# Fitting a minibinder's sheet to the hydrolase YdjP

An exposed leucine projects from a loop in the middle of this site on YdjP, a bacterial protein of the AB hydrolase superfamily. Tyrosines flank it, and charged side chains lie around the rim. The starting design, a 69-residue minibinder, faces this surface with four strands and their loops.

Target sequence: MDVYIERNGSGEPILFVHGAGGSSEYWYYQREYLKKHMEVLTIDLPGHGRSVGDGCKSIEEFREAVRETLKKLGVGKCYMAGHSMGGAIAMSFALTYPDLLKGIVLICTGARLRALPAILDGVMKDKEATIRMIIDYAFSHKTPKELKEKGFRDMMRSKAETIYDDFTACNRFDAMGPLKAIQVPSLIICGKDDLLTPPKYSEYLHGMISNSRLILIENAGHMVMLEKPEEVNNTILPFVAEIEKAHGAP

Starting binder: MRRLTTYYRIPLLRRDENGRRLYALVYEFEDSNGNIMYIVHIFDDDDDVYDFFLLTPEEFEEYLREARR

Modelled complex:
């Protein structure tokens, strides 16, 4: 599996996993801040960004690609942060390989990630219009137009087939039954203005995952890590520090 | 462009295939073209996500008529 990961910094490893149609570029603000405090890995999932080859058609296939990549890189026990589809990958990973995780960060995601039919019906027919629609729903109305246009350009770099397969994988994902089995410490982050996976989705995750904390971020939508990067960073770092203190406890 | 984001919970009389009651969480918003649209998330009584779709005002009005019948 030819999967690109960018590694920066040193110390405890955290892997950031992007959502449907995305790439490691979505984590720029997290990487630049957090690399000063820990080892930050940002992945381009199969078929995305700098990762050559075909994408995956299920969350489980993405999970296994991530697992194999971490193994090849000699990355041991780590934190995993996932946005949207990447959150589904992180939950699936926590259910399958809990011993490889110190904790997870679930960002604007849910136990089911139903895809809008308009995305599946449209992306192969008119990629530009479909991506424009996604961007309209993904960002808070309070978010500057320039950032929304950057989000649009970034997603336009993905192949239509890749976006279709990503949303199909999301549409099939269902962790409702096994969710209570997640035992690793979990941080759940959601933008209050998220229309694609509204706070109710994150509230459900928090209610079902016993060792979890929920943070709702004002004035941000589905792309919270881009819209309010300082708030996201300042939530992740203390979460990791608390877990590291507990693991290193006297 | 005016932005309208209001949400509300609408109990539904229909049940899923497992007999659970459903409710809708509805967001009204204005898209980038100025169109008023409705994003509807369907949950069951255990707050499990059941469905998710986007409706025009006409489709939303019809949905309410059918769902609350």
């Amino acid at each position: 599996m030819d999967v690109y990961i960018e590694r920066n910094g040193s110390g405890e490893p955290i892997l950031f996993v992007h959502g449907a149609g995305g790439s490691s570029e979505y984590w720029y603000y997290q990487r630049e801040y957090l690399k000063k405090h820990m080892e930050v890995l940002t992945i381009d999932l199969p078929g995305h960004g700098r990762s050559v080859g075909d994408g995956c058609k299920s969350i489980e296939e993405f999970r296994e690609a991530v697992r194999e990549t971490l193994k090849k890189l000699g990355v041991g026990k780590c934190y995993m942060a996932g946005h949207s589809m990447g959150g589904a990958i992180a939950m699936s990973f926590a259910l399958t390989y809990p011993d490889l995780l110190k904790g997870i960060v679930l960002i604007c995601t849910g136990a089911r990630l139903r895809a809008l039919p308009a995305i599946l019906d449209g992306v192969m027919k008119d990629k530009e219009a479909t991506i424009r629609m996604i961007i309209d729903y993904a960002f808070s109305h309070k978010t500057p137009k320039e950032l929304k246009e950057k989000g649009f350009r970034d997603m336009m770099r993905s192949k239509a087939e890749t976006i279709y397969d990503d949303f199909t994988a999301c549409n099939r994902f269902d962790a409702m039954g096994p969710l209570k089995a997640i035992q690793v410490p979990s941080l759940i982050i959601c933008g209050k203005d998220d229309l694609l996976t509204p706070p109710k989705y994150s509230e459900y995750l928090h209610g079902m995952i016993s060792n979890s904390r929920l943070i709702l971020i004002e004035n941000a939508g589905h792309m919270v890590m881009l819209e309010k990067p300082e708030e996201v960073n300042n939530t992740i770092l203390p979460f990791v520090a608390e877990i590291e203190k507990a693991h290193g406890a006297p | 462009m005016r932005r309208l984001t209001t949400y509300y919970r609408i109990p539904l009389l229909r049940r899923d295939e497992n007999g659970r009651r459903l409710y809708a969480l509805v967001y009204e918003f204005e898209d980038s073209n100025g169109n008023i649209m409705y994003i509807v998330h369907i949950f069951d009584d255990d707050d499990d996500v059941y469905d998710f779709f986007l409706l025009t005002p006409e489709e939303f009005e019809e949905y309410l008529r059918e769902a609350r019948r």

Nothing here is measured in a laboratory: the structures are predicted, and each effect is judged from the computed interface. Each variant is made from the parent, the best design so far. Residues numbered up to 69 belong to the binder, and those above 100 to the target.

## The central strands and the loop beside Tyr204

Variant 1 combines I39L in strand 3 with Y50D in strand 4, and the modelled interaction is essentially unchanged. Leu39 still rests on the target's central leucine, Leu195, but trades Tyr137 for Leu116. Asp50 makes a backbone hydrogen bond to Arg114, which Tyr50 only grazes, while Ser32 loses its backbone bond to Asp136. The parent stays.

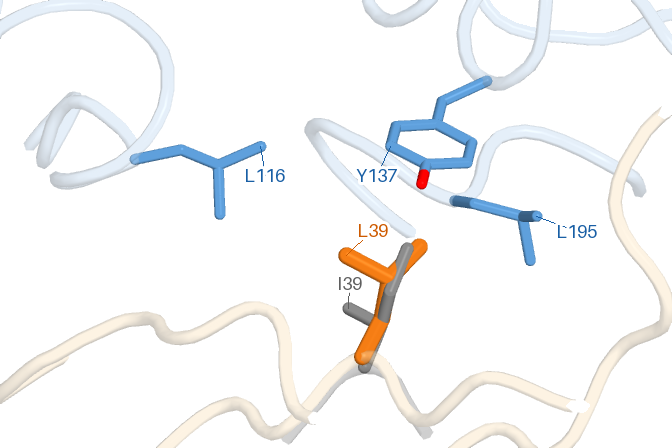
I39L beside target Leu116, Tyr137 and Leu195, with the old side chain gray, the new one orange and the target's residues blue. These views use one predicted model apiece and draw its polar contacts as dashes; the text follows the consensus of the predictions, so the two can differ.

Variant 2, R3Y with V49W, comes out level in the prediction and is set aside. In strand 1, Tyr3 gives up the arginine's contact with target His141. The loop tryptophan keeps the valine's partners, Arg112 and Tyr201, and also reaches Gly110, Ala111, Met176 and Tyr204, while binder Phe52 loses Leu196. Gains and losses may cancel.

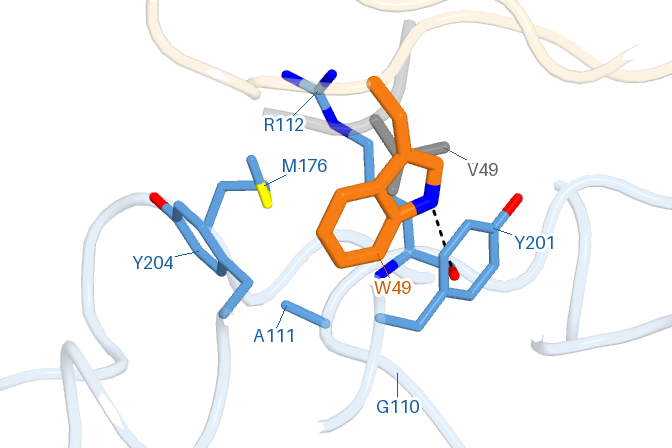
V49W among target Gly110, Ala111, Arg112, Met176, Tyr201 and Tyr204.

With Y23N and H41E, variant 3 falls far behind in the prediction. The binder can no longer be placed reliably, so its new contacts are unknown. In the parent, Tyr23 of strand 2 only brushes Lys200, whereas His41 of strand 3 lies against Pro198 and Tyr201 and hydrogen bonds to Tyr201 and the Leu195 backbone. A negative charge in that closely packed spot is the likelier cause, though the substitutions are not separated.

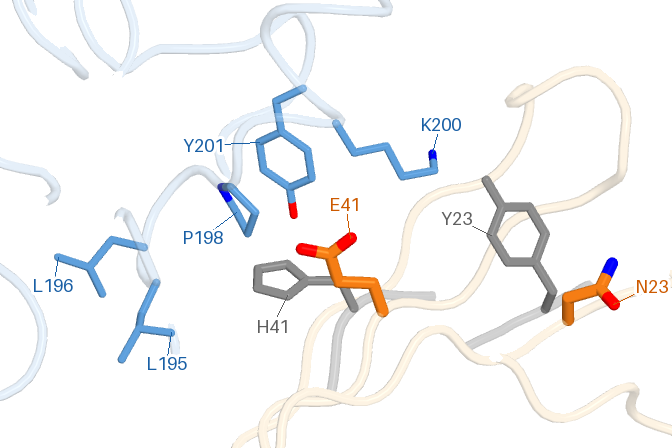
H41E and Y23N with target Leu195, Leu196, Pro198, Lys200 and Tyr201.

Variant 4 carries D48Q alone, and the modelled interaction gets much stronger. In the loop between strands 3 and 4, Asp48 touches target Met176 and hydrogen bonds to Tyr204; Gln48 packs against both. A longer, uncharged side chain plausibly sits more comfortably against a methionine and an aromatic ring than a carboxylate, which is costly to strip of water. This variant becomes the parent.

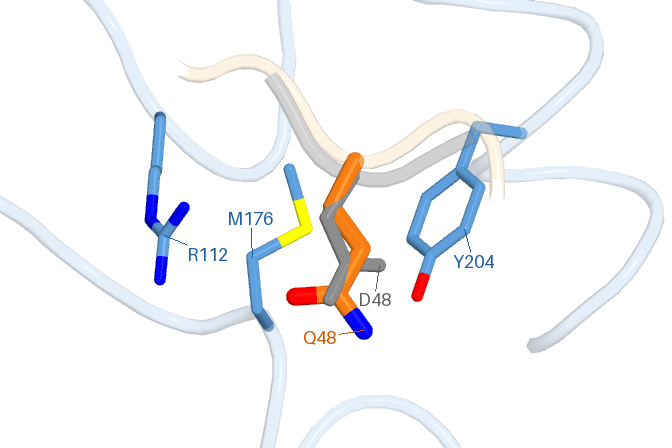
D48Q near target Arg112, Met176 and Tyr204.

## Around Asp136 and Tyr137

D31N, variant 5, makes no appreciable difference to the prediction and is not kept. Either side chain at this strand 2 position only skims target Asp136, so there is probably little charge repulsion to relieve. Binder Leu54 picks up Met133 without evident benefit.

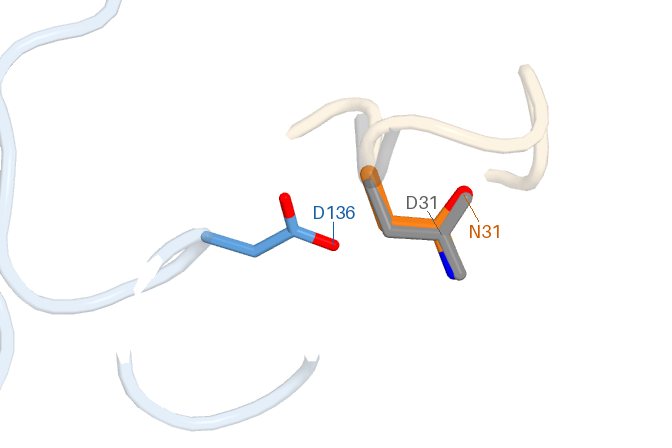
D31N next to target Asp136.

Variant 6 pairs L4N with L54Y, and the modelled interaction gets weaker. Asn4 in strand 1 makes only glancing contact with His141, where the leucine has no lasting partner. In strand 4, Tyr54 reaches Leu116, Ala118 and Met133 but leaves Tyr137, which Leu54 touches. That loss may outweigh the new packing, although L4N could also contribute.

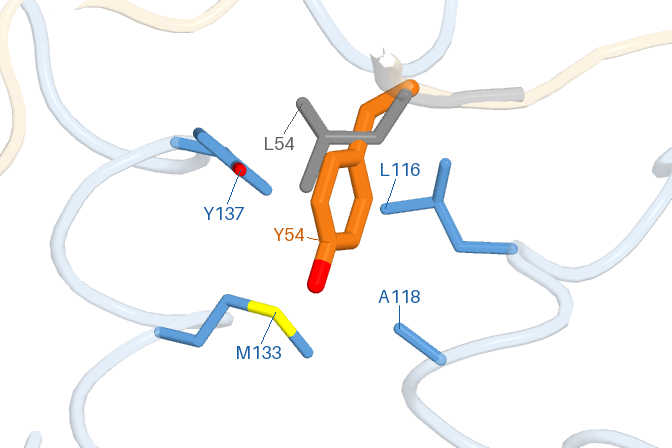
L54Y with target Leu116, Ala118, Met133 and Tyr137.

S32Y and F43E together put variant 7 far behind in the prediction. The loop tyrosine reaches Arg132 and Glu149 but lacks the serine's side-chain hydrogen bond to Asp136. In strand 3, Glu43 stays against Lys200 and Tyr201, adding a salt bridge to the first and a hydrogen bond to the second. However, the binder shifts, pulling Ile39 off Tyr137 and Val49 off Met176. The new polar bonds seem not to compensate for the disturbed fit.

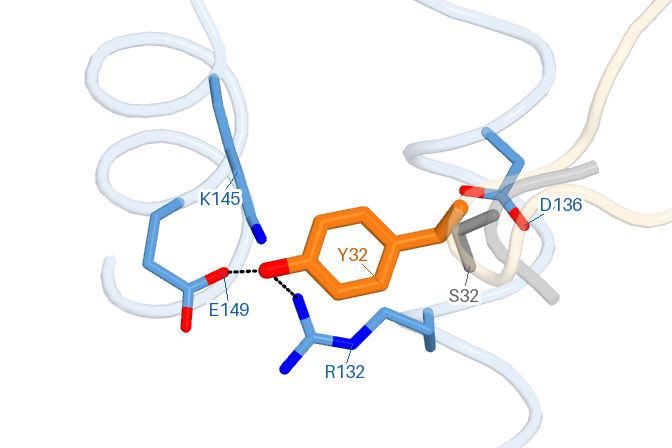
S32Y among target Arg132, Asp136, Lys145 and Glu149.

Variant 8 makes two substitutions in strand 2, Y27F and F29V, and comes out ahead in the prediction. Phe27 covers Leu195 and Pro198 as the tyrosine does, so that packing needs no hydroxyl. The smaller Val29 keeps Tyr137 and releases Asp136 and Leu195. Elsewhere His41 gains Leu196, Leu54 gains Leu116 and Met133, and Leu25 leaves Lys200. Less bulk may let the neighbouring strands settle closer. Both substitutions pass into the parent.

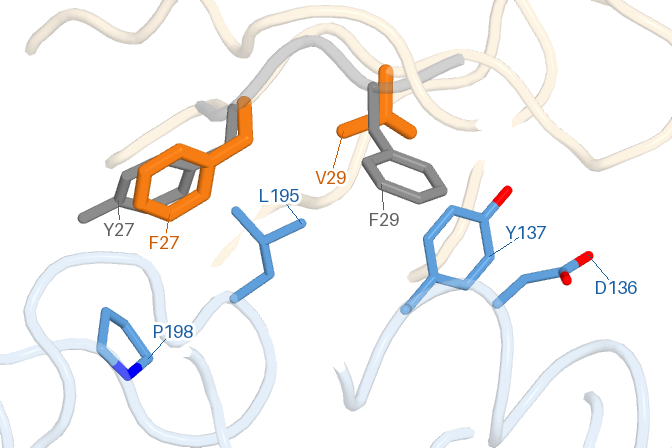
F29V and Y27F facing target Asp136, Tyr137, Leu195 and Pro198.

## The outer strands and the arginine loop

In variant 9, T5I with Y50D, the modelled interaction gets stronger, and both are carried forward. The local contacts do not explain this: neither residue at position 5 holds the target, and Asp50 keeps the backbone bond to Arg114 that Tyr50 makes in this parent. Further away, binder Met1 gains hydrogen bonds to Asp136 and contact with His141, while Val29 leaves Tyr137. Isoleucine may steady strand 1, and aspartate may suit the nearby arginines, but Y50D brings no gain alongside I39L in variant 1.

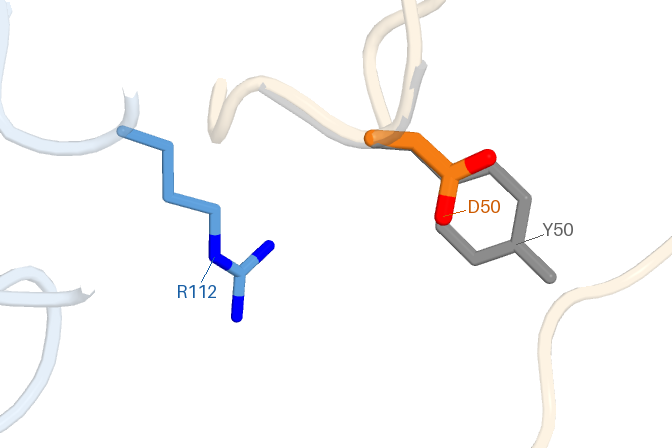
Y50D beside target Arg112.

Variant 10 lengthens that acid with D50E and ties with the parent in the prediction. Glu50 retains the backbone bond to Arg114 and adds a salt bridge to Arg112. Salt bridges open to water often contribute little, which may apply here. Asp50 stays.

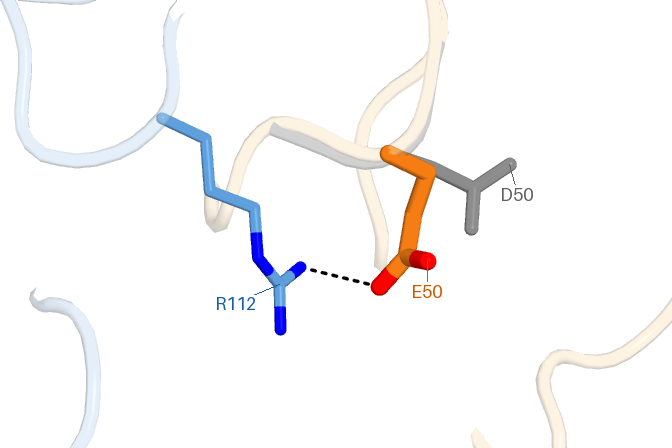
D50E beside target Arg112.

R2V and Y7E, both in strand 1, leave the modelled interaction about as strong in variant 11, and neither is kept. Arg2 only grazes His141, whereas Val2 lies against Asp136 and Tyr137; position 7 has no stable partner either way. Met1 gains Lys148 but loses Leu195 and its bonds to Asp136, suggesting that the binder's amino terminus has several comparable arrangements.

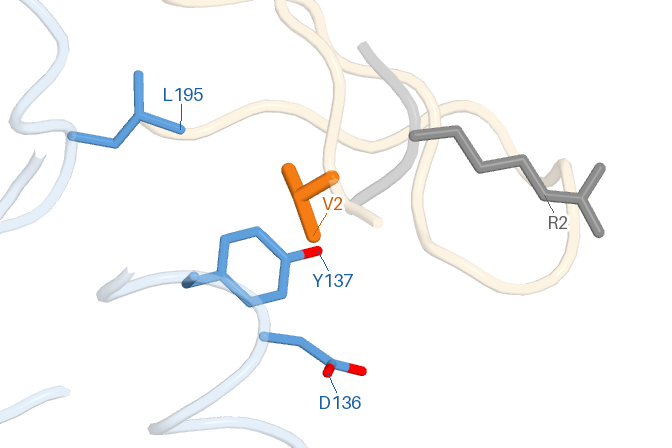
R2V with target Asp136, Tyr137 and Leu195.

Variant 12, the single substitution L54I, comes out behind in the prediction. Leu54 now spans target Leu116, Met133 and Tyr137, and isoleucine misses Met133. The amino terminus rearranges too, and Ser32 loses its backbone bond to Asp136. Since the two side chains are isomers, the cost probably comes from shape, with isoleucine branching closer to the backbone.

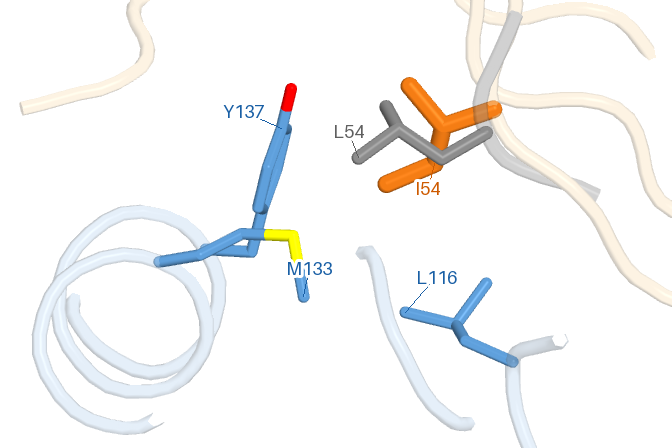
L54I against target Leu116, Met133 and Tyr137.

## From Pro198 to Tyr204

Variant 13 introduces R9E and F43L, and the prediction holds steady. Leu43 hardly reaches Lys200 and Tyr201, where the phenylalanine ring rests, and binder Asp47 stops packing against Lys200. Position 9 in strand 1, previously unengaged, forms a salt bridge with that lysine. The bridge may offset the lost packing, or both effects may be small. The parent is retained.

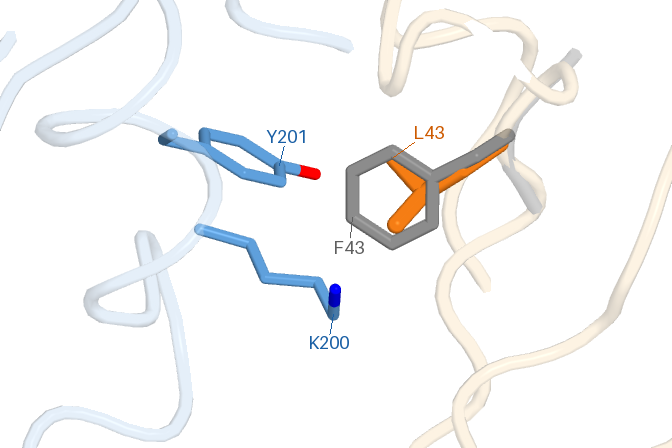
F43L near target Lys200 and Tyr201.

With F27M and S32E in variant 14, the modelled interaction gets much weaker. Met27 keeps Pro198 but loses Leu195, and Glu32 forfeits the serine's hydrogen bonds to Asp136, plausibly because the two acids repel. His41 also leaves Leu196, and the amino terminus moves off Leu195. Either substitution could account for the drop.

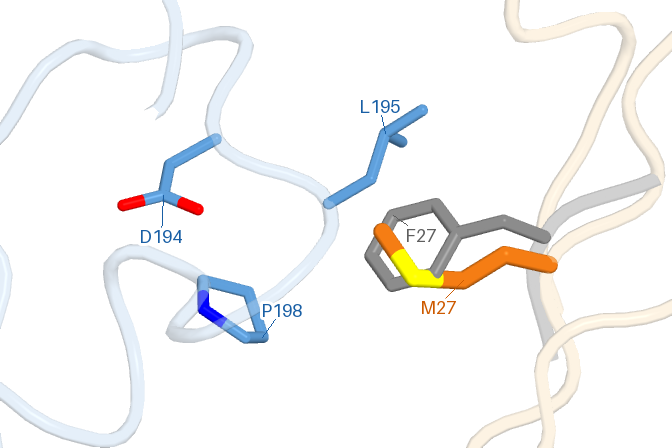
F27M with target Asp194, Leu195 and Pro198.

Variant 15, L4S plus Y23L, falls behind in the prediction. In this parent Tyr23 lies along target Lys200 and hydrogen bonds to it; leucine, shorter and without a hydroxyl, does neither. Ser4 loses a faint contact with His141, and Met1 lets go of His141 and its bonds to Asp136. New packing by binder Ile5, Leu25 and Val29 apparently fails to make up the difference.

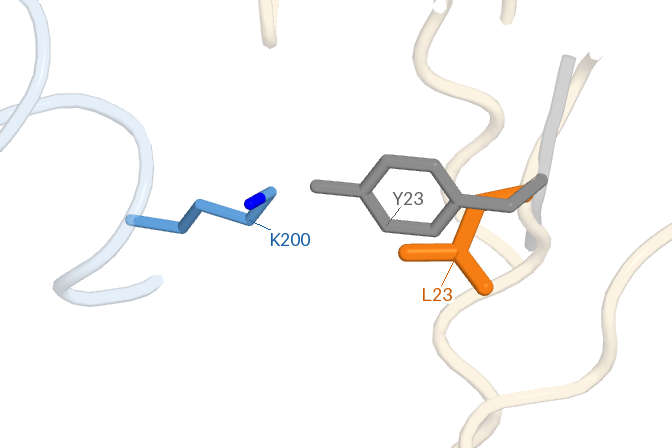
Y23L next to target Lys200.

F43I and L54F make the modelled interaction far weaker in variant 16. Ile43 loses both Lys200 and Tyr201, and Phe54 keeps Leu116 and Tyr137 but misses Met133. Tyr23 also detaches from Lys200, and Ser32 loses its backbone bond to Asp136. Loosening both sides of the site probably outweighs the contacts gained by Val29 on Tyr137 and Asp46 on Tyr204.

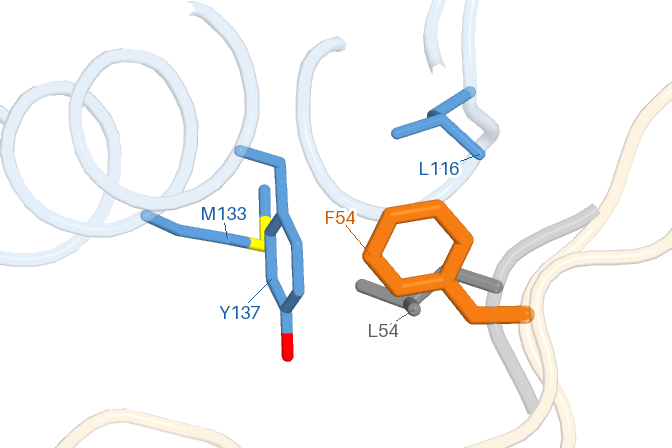
L54F among target Leu116, Met133 and Tyr137.

Variant 17 has only Q48L and comes out behind in the prediction. Leucine still touches Met176 and Tyr204, but cannot make the hydrogen bond that Gln48 forms with Tyr204 in this parent. The bond from Tyr23 to Lys200 disappears as well. Since aspartate also trails glutamine, the position appears to prefer a side chain that is polar but uncharged.

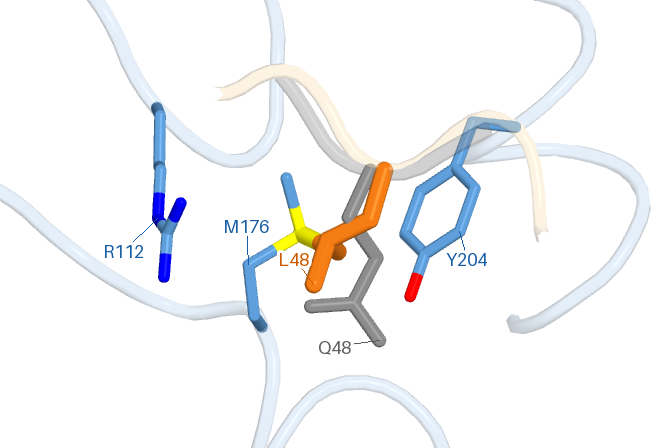
Q48L near target Arg112, Met176 and Tyr204.

## The whole interface

The best design is variant 9, carrying T5I, Y27F, F29V, D48Q and Y50D. It comes out far ahead of the starting binder in the prediction, and its interface is modelled with confidence.

Final binder: MRRLITYYRIPLLRRDENGRRLYALVFEVEDSNGNIMYIVHIFDDDDQVDDFFLLTPEEFEEYLREARR

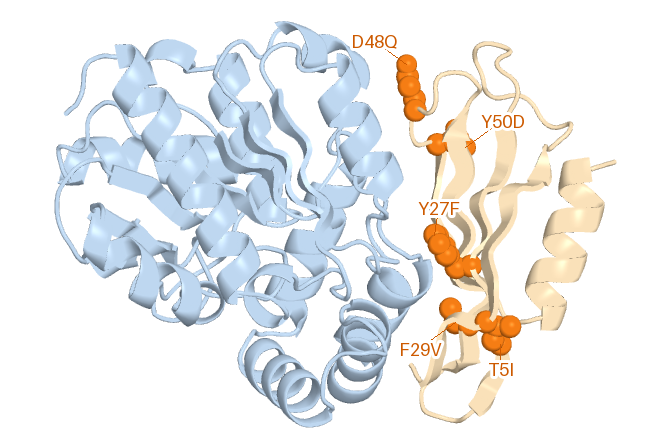
The final complex, with the target pale blue, the binder pale orange and the side chains that differ from the start as orange spheres.

The predictions favor a sheet that covers the target's Leu195, Leu196 and Pro198 with nonpolar side chains, here Phe27, Ile39 and Phe52, while His41 supplies both packing and hydrogen bonds. The clearest preferences, each tested alone, are glutamine at binder position 48, against Met176 and Tyr204, and leucine at 54, spanning Leu116, Met133 and Tyr137.

Paired substitutions suggest, less firmly, a small hydrogen-bonding serine at 32 for Asp136, a compact residue at 29, and aromatic rings at 23 and 43 beside Lys200, although leucine at 43 is tolerated together with R9E. Positions 49 and 50 hold Arg112 and Arg114 through the binder's backbone and accept varied side chains.

The predictions disfavor designs with glutamate at 32, 41 or 43, tyrosine at 32, methionine at 27, isoleucine at 43 or 54, or a ring at 54, though most of these are seen only in pairs. They give little reason to add bulk or salt bridges at the rim, especially at the expense of the central packing.